Fitting a nanobody to the helices and N-terminal loop of RidA

Nonpolar side chains gain from being buried, while backbone amides and carbonyls need hydrogen-bonding partners if they lose their water. This site on the enamine deaminase RidA presents both: helical surface rich in alanine and larger hydrophobic residues, beside a loop near the N-terminus. A nanobody has to suit the two surfaces at once. All structures and binding effects described here come from computation, not laboratory measurement.

Target sequence: MTRVMTLAAPRPGGHYEQAIVAGNTVFVSGQLGVLRGEDPTRPLRAQTLFALANMEAVLIASGCDRSRVVKTTVYVSDIADWDEVNAAYADFFGHHRPARSVVPAGLLHFGAKLEIEAIAVI

Starting nanobody: QVQLVESGGGLVQSGDSLRLSCTASGRSFSLDAMGWYRQAPGKRRELVADISLDGDTGYADSVKGRFTISRDNTKDTVYLQMNSLKPEDTAVYYCNAFSYEEFTIYWGKGTQVTVSS

This is the structural model for those sequences.
């Protein structure tokens, strides 16, 4: 079991790692659309791409990349945001289509509009 | 277009030192993190060391105490000082950089480091 830490993604703000590699499987901790102290009204597309870019920085430090993601869970503070999140998400993944859930979560930390976690295989 | 160019690789003997450099060009925005990855034959690419814009550093356990990462933001250059090299350090070393503003990760083409016993 390997703990993942890269300075290309936000440091953990609590009792968790950026990711855990267990065998050939990578479990990526949730990446928020904004960080502590940032403006939570930042446009939804920007928050989505920020979260996905941080997720990929962690994946790269884990030994893989976005093409190896098999499952995502996308937590949204407002389910009405689904279409816009989906569009940015689709732009990021391109032809790759991980298994996915989009879940209305209520208030997210720092007022973020979304948080995304992922499972990938090396 | 952002380009990362590595230099300083080569063939050395066990116990020797090498210093890698990587210079970024072709950009108008900050690189928030820079780092070094390596890939040995038959192995996955692994993070060796990284450094934030503020100068915080991180290292893989296998290189702690032997390798030192630094950056010169006025030259857009990151360095990896590799001391007490071992045959297991043999790999292609890749520079990378991350832009917060562009949501993009950039890679160099790599430089070979070979450590003979």
């Amino acid at each position: 079991m390997t703990r993942v830490m890269t300075l290309a993604a936000p440091r953990p703000g609590g009792h968790y790692e950026q990711a855990i590699v267990a065998g050939n499987t990578v479990f990526v901790s949730g990446q928020l659309g904004v960080l502590r102290g940032e403006d939570p009204t930042r446009p939804l597309r920007a928050q989505t791409l920020f979260a996905l870019a941080n997720m990929e920085a962690v994946l790269i430090a884990s030994g893989c990349d976005r093409s190896r993601v098999v499952k995502t869970t996308v937590y949204v503070s407002d389910i009405a945001d689904w279409d816009e999140v989906n569009a940015a998400y689709a732009d990021f993944f391109g032809h790759h289509r991980p298994a996915r859930s989009v879940v209305p979560a209520g208030l997210l930390h720092f007022g973020a509009k979304l948080e995304i976690e992922a499972i990938a295989v090396i | 277009q952002v380009q990362l160019v590595e230099s300083g690789g080569g063939l050395v003997q066990s116990g020797d030192s090498l210093r890698l450099s990587c210079t970024a060009s072709g950009r108008s925005f900050s690189l928030d993190a820079m780092g070094w990855y390596r890939q040995a034959p038959g192995k996955r690419r692994e993070l060796v060391a990284d450094i934030s814009l503020d100068g915080d550093t991180g290292y893989a356990d296998s290189v702690k105490g032997r390798f030192t990462i630094s950056r010169d933001n006025t030259k857009d250059t990151v360095y990896l000082q590799m001391n007490s090299l071992k045959p297991e350090d043999t790999a292609v070393y890749y520079c990378n950089a991350f832009s917060y503003e562009e949501f993009t990760i950039y890679w160099g083409k790599g430089t070979q480091v070979t450590v003979s016993s």

Residues are numbered sequentially along each chain, without an antibody numbering scheme. Each trial makes one mutation in the working design, the best binder so far, and is compared with it.

Trial 1 is p.Ala33Val, in CDR1, where the binder's alanine rests against target Ala8. Following this mutation, the binder is predicted to hold the target less tightly. Valine reaches target Leu7 as well as Ala8, but in the binder's CDR3, Phe98 loses target Ala53, Ile105 loses Ala57, and Phe103 trades Leu49 for Ala53. The local gain may come at the expense of the fit against the helix. The starting nanobody remains the working design.

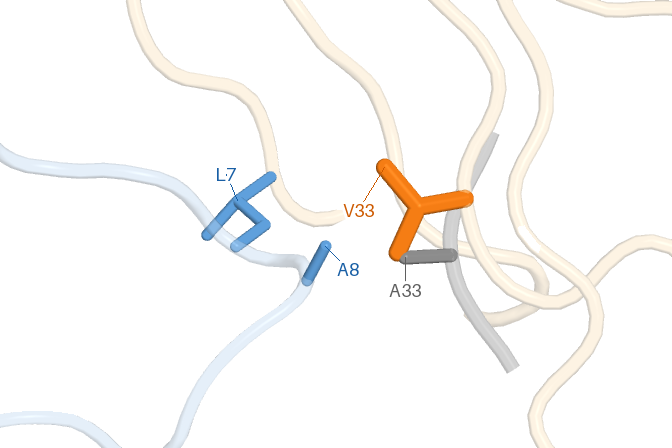
The p.Ala33Val site beside target Leu7 and Ala8, with the old side chain gray, the new one orange and target residues blue. Each close-up shows one of several predicted models, with close polar atoms joined by dashes; the text goes by what most predictions agree on, which may be fewer bonds.

Trial 2, p.Phe29Val, shrinks a CDR1 residue that has no lasting contact with the target. With valine installed, the model predicts a superior binder. Val29 does not engage the target either, but binder Tyr100 gains a hydrogen bond to the backbone of target Ala8 and packs against Ala53, while binder Phe98 takes over target Ala57 from Ile105. The effect is presumably indirect, perhaps a change in how the binder's loops settle. Val29 joins the working design.

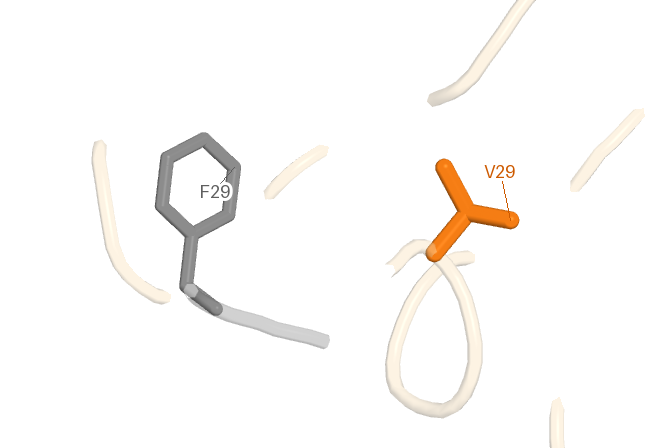
The p.Phe29Val site, with the old binder laid onto the new pose and no target residue near enough to draw.

Trial 3, p.Ser52Phe, replaces a CDR2 serine that only grazes target Leu7. All told, this variant is expected to bind far more weakly. It has no reliably modelled position on the target, so its contacts cannot be read. A phenyl ring may simply be too large for the space beside the target's loop. Ser52 stays.

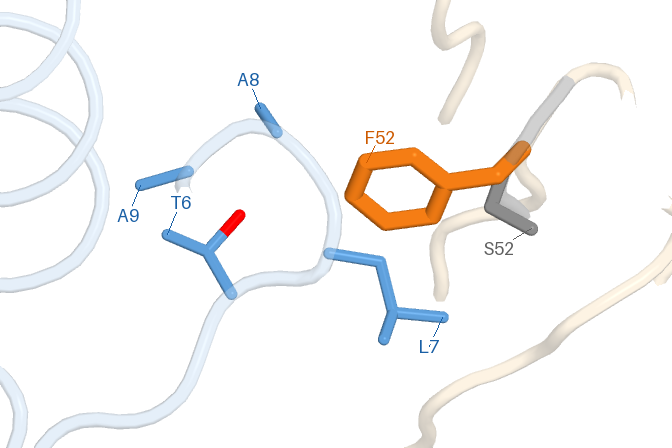
The p.Ser52Phe variant laid onto the earlier pose, near target Thr6, Leu7, Ala8 and Ala9.

Trial 4 is p.Phe98Leu, in CDR3. The binder's phenylalanine spans both parts of the site, touching target Ala8 in the loop and Ala57 in the helix. Put simply, leucine makes the modelled binder stick much less tightly. It keeps Ala57 but misses Ala8, and binder Phe103 loses target Phe50. New hydrogen bonds, from binder Arg44 to the backbone of target Gly23 and from the Phe103 backbone to target Arg66, do not compensate. Leucine seems too small to bridge loop and helix, and Phe98 is kept.

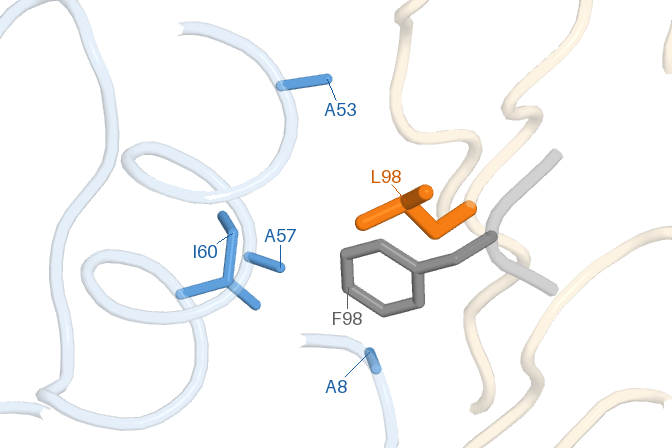
The p.Phe98Leu site among target Ala8, Ala53, Ala57 and Ile60.

Trial 5, p.Phe98Ile, swaps the same ring, lying between target Ala8 and Ala57, for a β-branched side chain. Following this change, predicted binding is far weaker. Isoleucine also holds only Ala57, and the binder's framework residue Tyr37 loses target Ala61. Hydrophobicity alone appears insufficient without the ring's reach and flat face. The working design is unchanged.

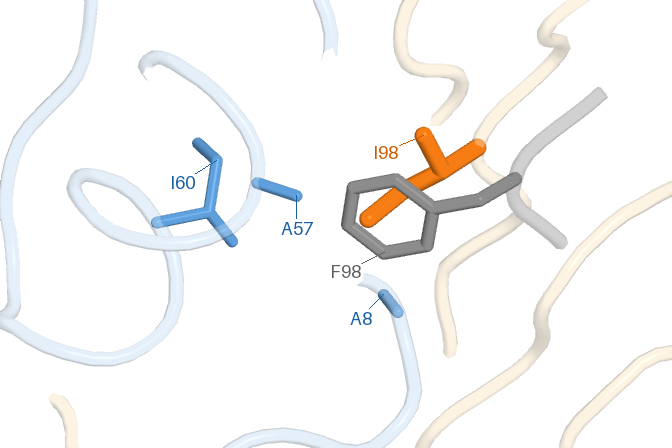
The p.Phe98Ile site with target Ala8, Ala57 and Ile60.

Trial 6, p.Ser52Leu, returns to the binder serine that skims target Leu7. With leucine installed, the design is computed to be a greatly inferior binder. No dependable arrangement of the complex emerges. Two leucines might be expected to pack together, but here the added bulk, or the loss of the serine hydroxyl, apparently costs more. The mutation is dropped.

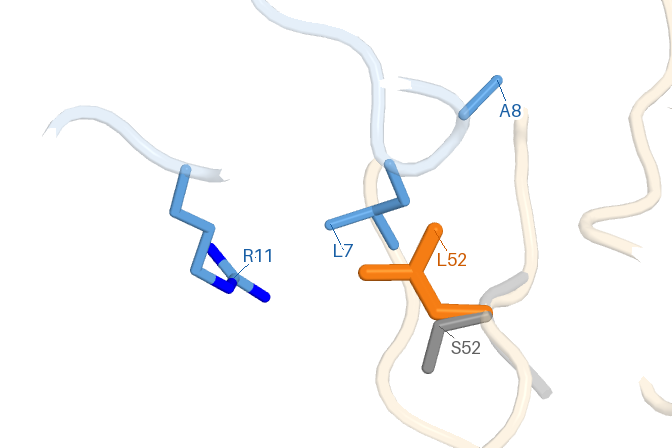
The p.Ser52Leu variant superimposed on the earlier pose, with target Leu7, Ala8 and Arg11.

Trial 7, p.Phe103Trp, enlarges a CDR3 ring that lies on target Leu49, Phe50 and Ala53. All told, the tryptophan variant binds more weakly in the prediction. The indole touches the same residues, while binder Tyr100 loses its packing against target Asn54. The larger ring finds no new partner and may nudge its neighbor out of place. Phe103 stays.

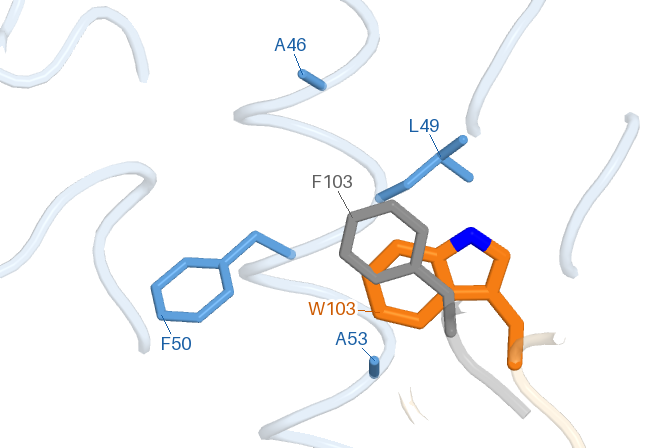
The p.Phe103Trp site beside target Ala46, Leu49, Phe50 and Ala53.

Trial 8 is p.Tyr100Arg. This CDR3 tyrosine packs against target Phe50, Ala53 and Asn54, and hydrogen-bonds to Asn54 and the Ala8 backbone. Put simply, arginine is predicted to leave the binder sticking about as well as before. Of those contacts it keeps only Phe50, and target Ala57 passes from binder Phe98 to Ile105. Arginine can lie against an aromatic ring, but the contacts do not explain why the losses cost so little. With no clear gain, Tyr100 is retained.

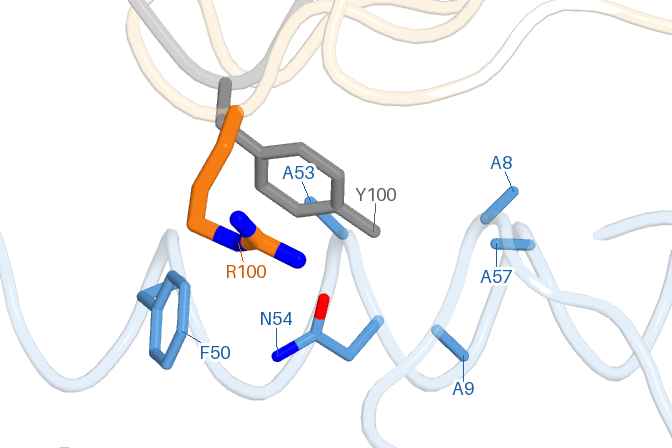
The p.Tyr100Arg site with target Ala8, Ala9, Phe50, Ala53, Asn54 and Ala57.

Trial 9, p.Phe98Tyr, adds a hydroxyl to the binder ring that joins target Ala8 and Ala57. Following this mutation, the binder is expected to grip far less tightly. Tyrosine loses both alanines and touches target Ala53 instead, and binder Ile105 loses target Glu56. A hydroxyl needs room and a polar partner, and may displace the ring when it lacks them. Together with leucine and isoleucine, this suggests a nonpolar space closely matched to phenylalanine, which stays.

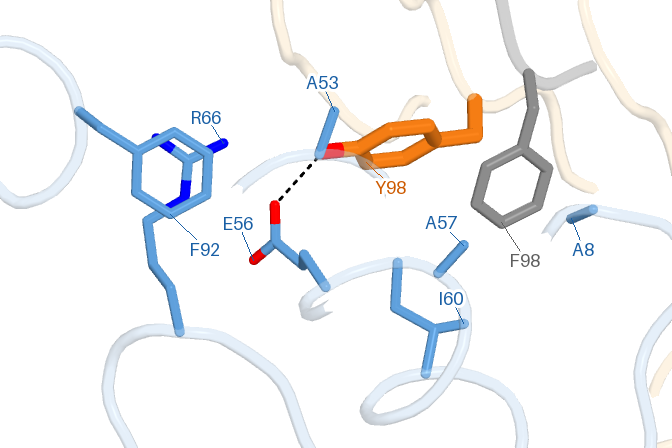
The p.Phe98Tyr site with target Ala8, Ala53, Glu56, Ala57, Ile60, Arg66 and Phe92.

Trial 10, p.Gly58Asn, gives a side chain to a CDR2 position that only brushes target Leu7. With asparagine installed, the design is predicted to be a better binder. Asn58 hydrogen-bonds to the backbone of target Met5 and packs against Leu7, which binder Ser52 now also contacts. Binder Tyr100 gives up its packing on target Phe50 and Ala53 and a hydrogen bond to Asn54. A small amide suits exposed backbone, and the firmer hold on the loop probably outweighs those losses. Asn58 joins Val29 in the working design.

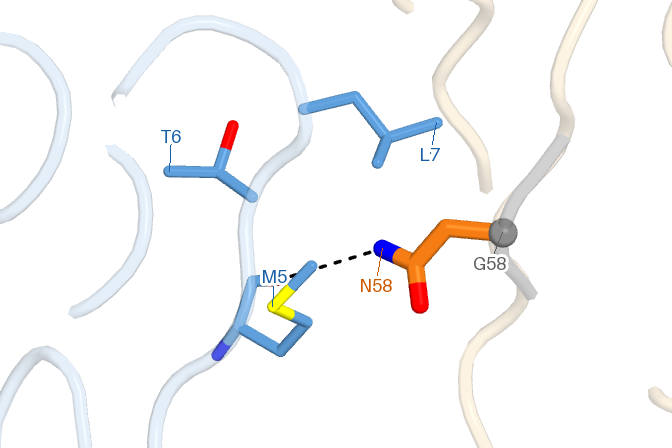
The p.Gly58Asn site alongside target Met5, Thr6 and Leu7.

Trial 11, p.Ala33Trp, puts the largest side chain where the binder's alanine meets target Ala8. All told, the variant's computed binding is far weaker. The model cannot place it on the target with confidence. Where a methyl group already reaches the loop, an indole probably has no room. The mutation is discarded.

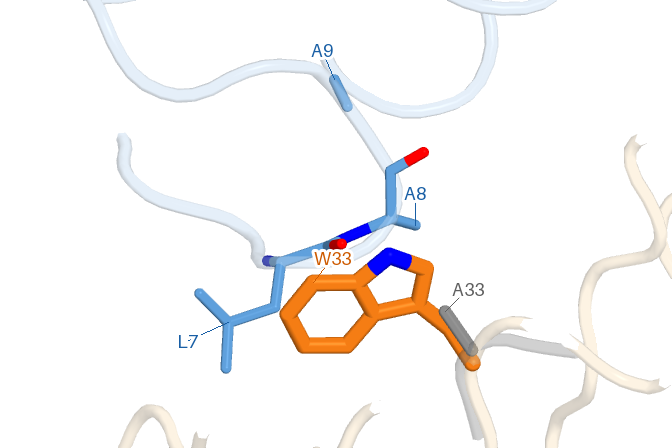
The p.Ala33Trp variant laid onto the earlier pose, near target Leu7, Ala8 and Ala9.

Trial 12, p.Asp32Asn, removes a negative charge from a CDR1 residue with no persistent target contact. Put simply, the binder is expected to stick much as before. Asn32 also stays clear of the target. Binder Tyr100 regains target Phe50 but loses its bond to the Ala8 backbone, Phe103 loses target Ala53, and Ile105 takes target Ala57 from Phe98. The charge seems to matter little, and Asp32 is kept.

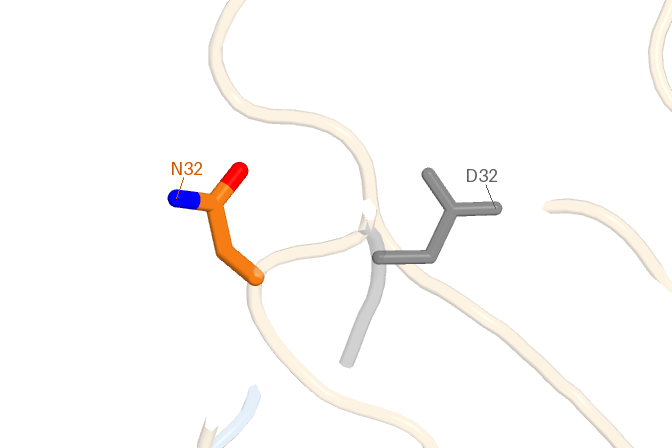
The p.Asp32Asn site, with no target residue close enough to show.

Trial 13 is p.Asp50Phe, in CDR2. The binder's aspartate hydrogen-bonds to target Thr6 and the Leu7 backbone, and packs against both residues. Following this mutation, the predicted hold on the target is much weaker. The variant settles into no convincing binding mode. Phenylalanine can make neither hydrogen bond, and its bulk may also crowd the loop. Asp50 stays.

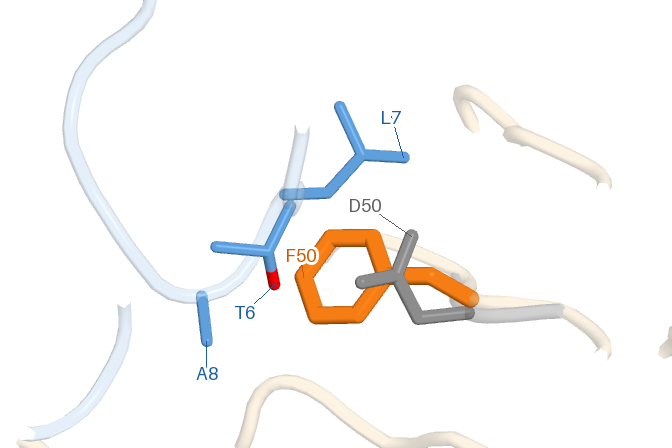
The p.Asp50Phe variant overlaid on the earlier pose, with target Thr6, Leu7 and Ala8.

Trial 14, p.Asp50Tyr, replaces the same partner of target Thr6 and Leu7 with a ring bearing a hydroxyl. With tyrosine installed, the prediction is for a far poorer binder. Its placement is again uncertain. The hydroxyl can hydrogen-bond, but probably lies too far out to stand in for the short carboxylate. The working design is unchanged.

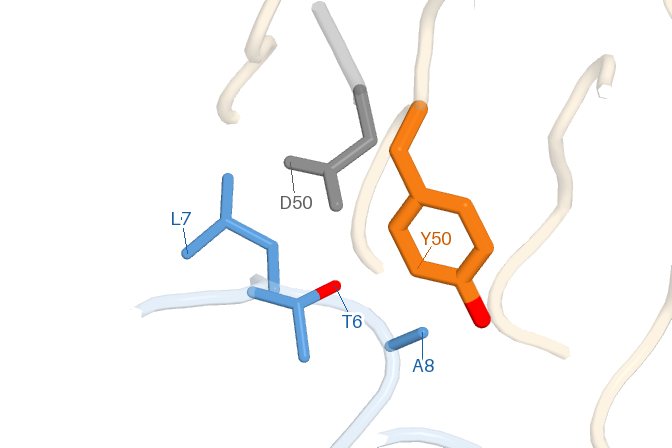
The p.Asp50Tyr site with target Thr6, Leu7 and Ala8.

Trial 15, p.Asp50Gln, exchanges the carboxylate bonded to target Thr6 and Leu7 for a neutral amide one carbon farther out. All told, this variant is modelled as binding far more weakly. It too lacks a trustworthy pose. Polarity alone seems inadequate: the loop may require aspartate's length, its charge or both, and these substitutions do not separate the two. Asp50 is retained.

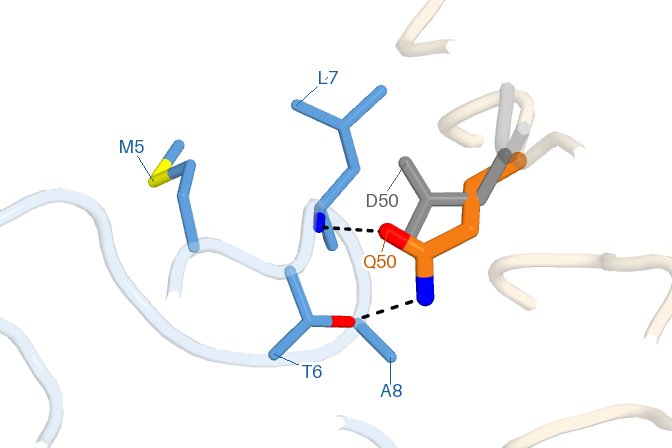
The p.Asp50Gln site with target Met5, Thr6, Leu7 and Ala8.

Trial 16 repeats p.Ala33Val, now in a binder carrying Val29 and Asn58, where the alanine still touches target Ala8. Put simply, valine is predicted to make this binder stick more tightly. As in trial 1, it contacts both Leu7 and Ala8. This time binder Tyr100 recovers target Phe50 and Ala53 and hydrogen-bonds to the Asn54 backbone, although binder Ser52 loosens from target Leu7. The earlier mutations may let the binder accept a little more bulk without sacrificing the helix, though which one matters is unresolved. A mutation's value can thus reverse with its background. Val33 joins the working design.

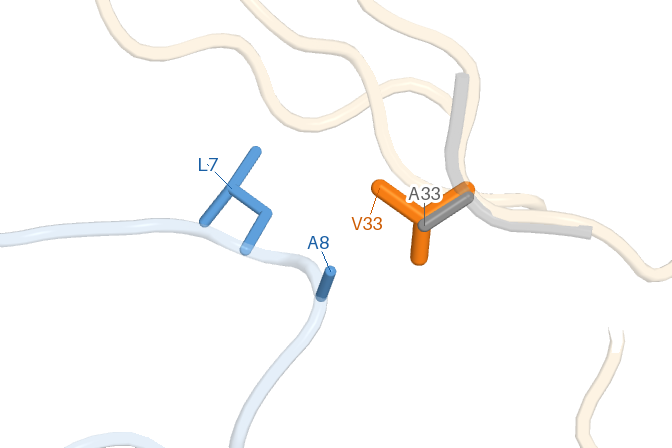
The p.Ala33Val site in the updated binder, beside target Leu7 and Ala8.

Trial 17 repeats p.Ser52Leu in this background, where the binder's serine is just within reach of target Leu7. Following the mutation, the binder is expected to hold the target far less tightly. Once more, no credible complex is modelled. The apparent intolerance of large hydrophobic residues here persists in both backgrounds, and Ser52 stays.

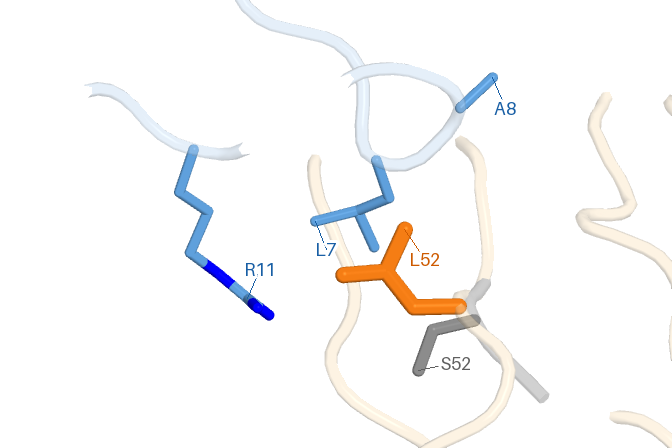
The p.Ser52Leu variant of the updated binder laid onto the earlier pose, with target Leu7, Ala8 and Arg11.

The best design overall carries p.Phe29Val, p.Ala33Val and p.Gly58Asn. It is predicted to bind far better than the starting nanobody, with a confidently modelled interface.

Final sequence: QVQLVESGGGLVQSGDSLRLSCTASGRSVSLDVMGWYRQAPGKRRELVADISLDGDTNYADSVKGRFTISRDNTKDTVYLQMNSLKPEDTAVYYCNAFSYEEFTIYWGKGTQVTVSS

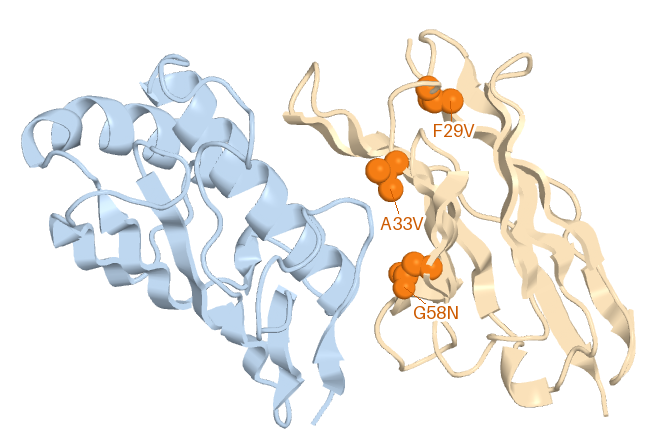
The whole final complex, with the target pale blue, the binder pale orange and the side chains that differ from the start as orange spheres.

Along the target's loop, the predictions favor compact side chains: binder Asp50 to bond with target Thr6 and Leu7, Asn58 for the Met5 backbone, and a small serine at position 52. Binder Val33 fits against target Leu7 and Ala8, but is favored only in the design that has Val29 and Asn58. Val29 itself appears to help from outside the interface.

Against the helical surface, the predictions favor phenylalanine at binder position 98, bridging target Ala8 and Ala57, and at 103, covering Leu49 and Phe50. Binder position 100, beside target Phe50, accepts tyrosine or arginine. Untested contacts complete the interface: binder Tyr37 and Trp107 on target Ile60, Leu47 on Thr6 and Ala61, Arg44 on Ile122, Ile105 on Glu56, and a salt bridge from binder Asp56 to target Arg11. The changes the predictions disfavor are large hydrophobic residues at binder positions 33 and 52, tryptophan at 103, and every tested replacement of Asp50 or Phe98.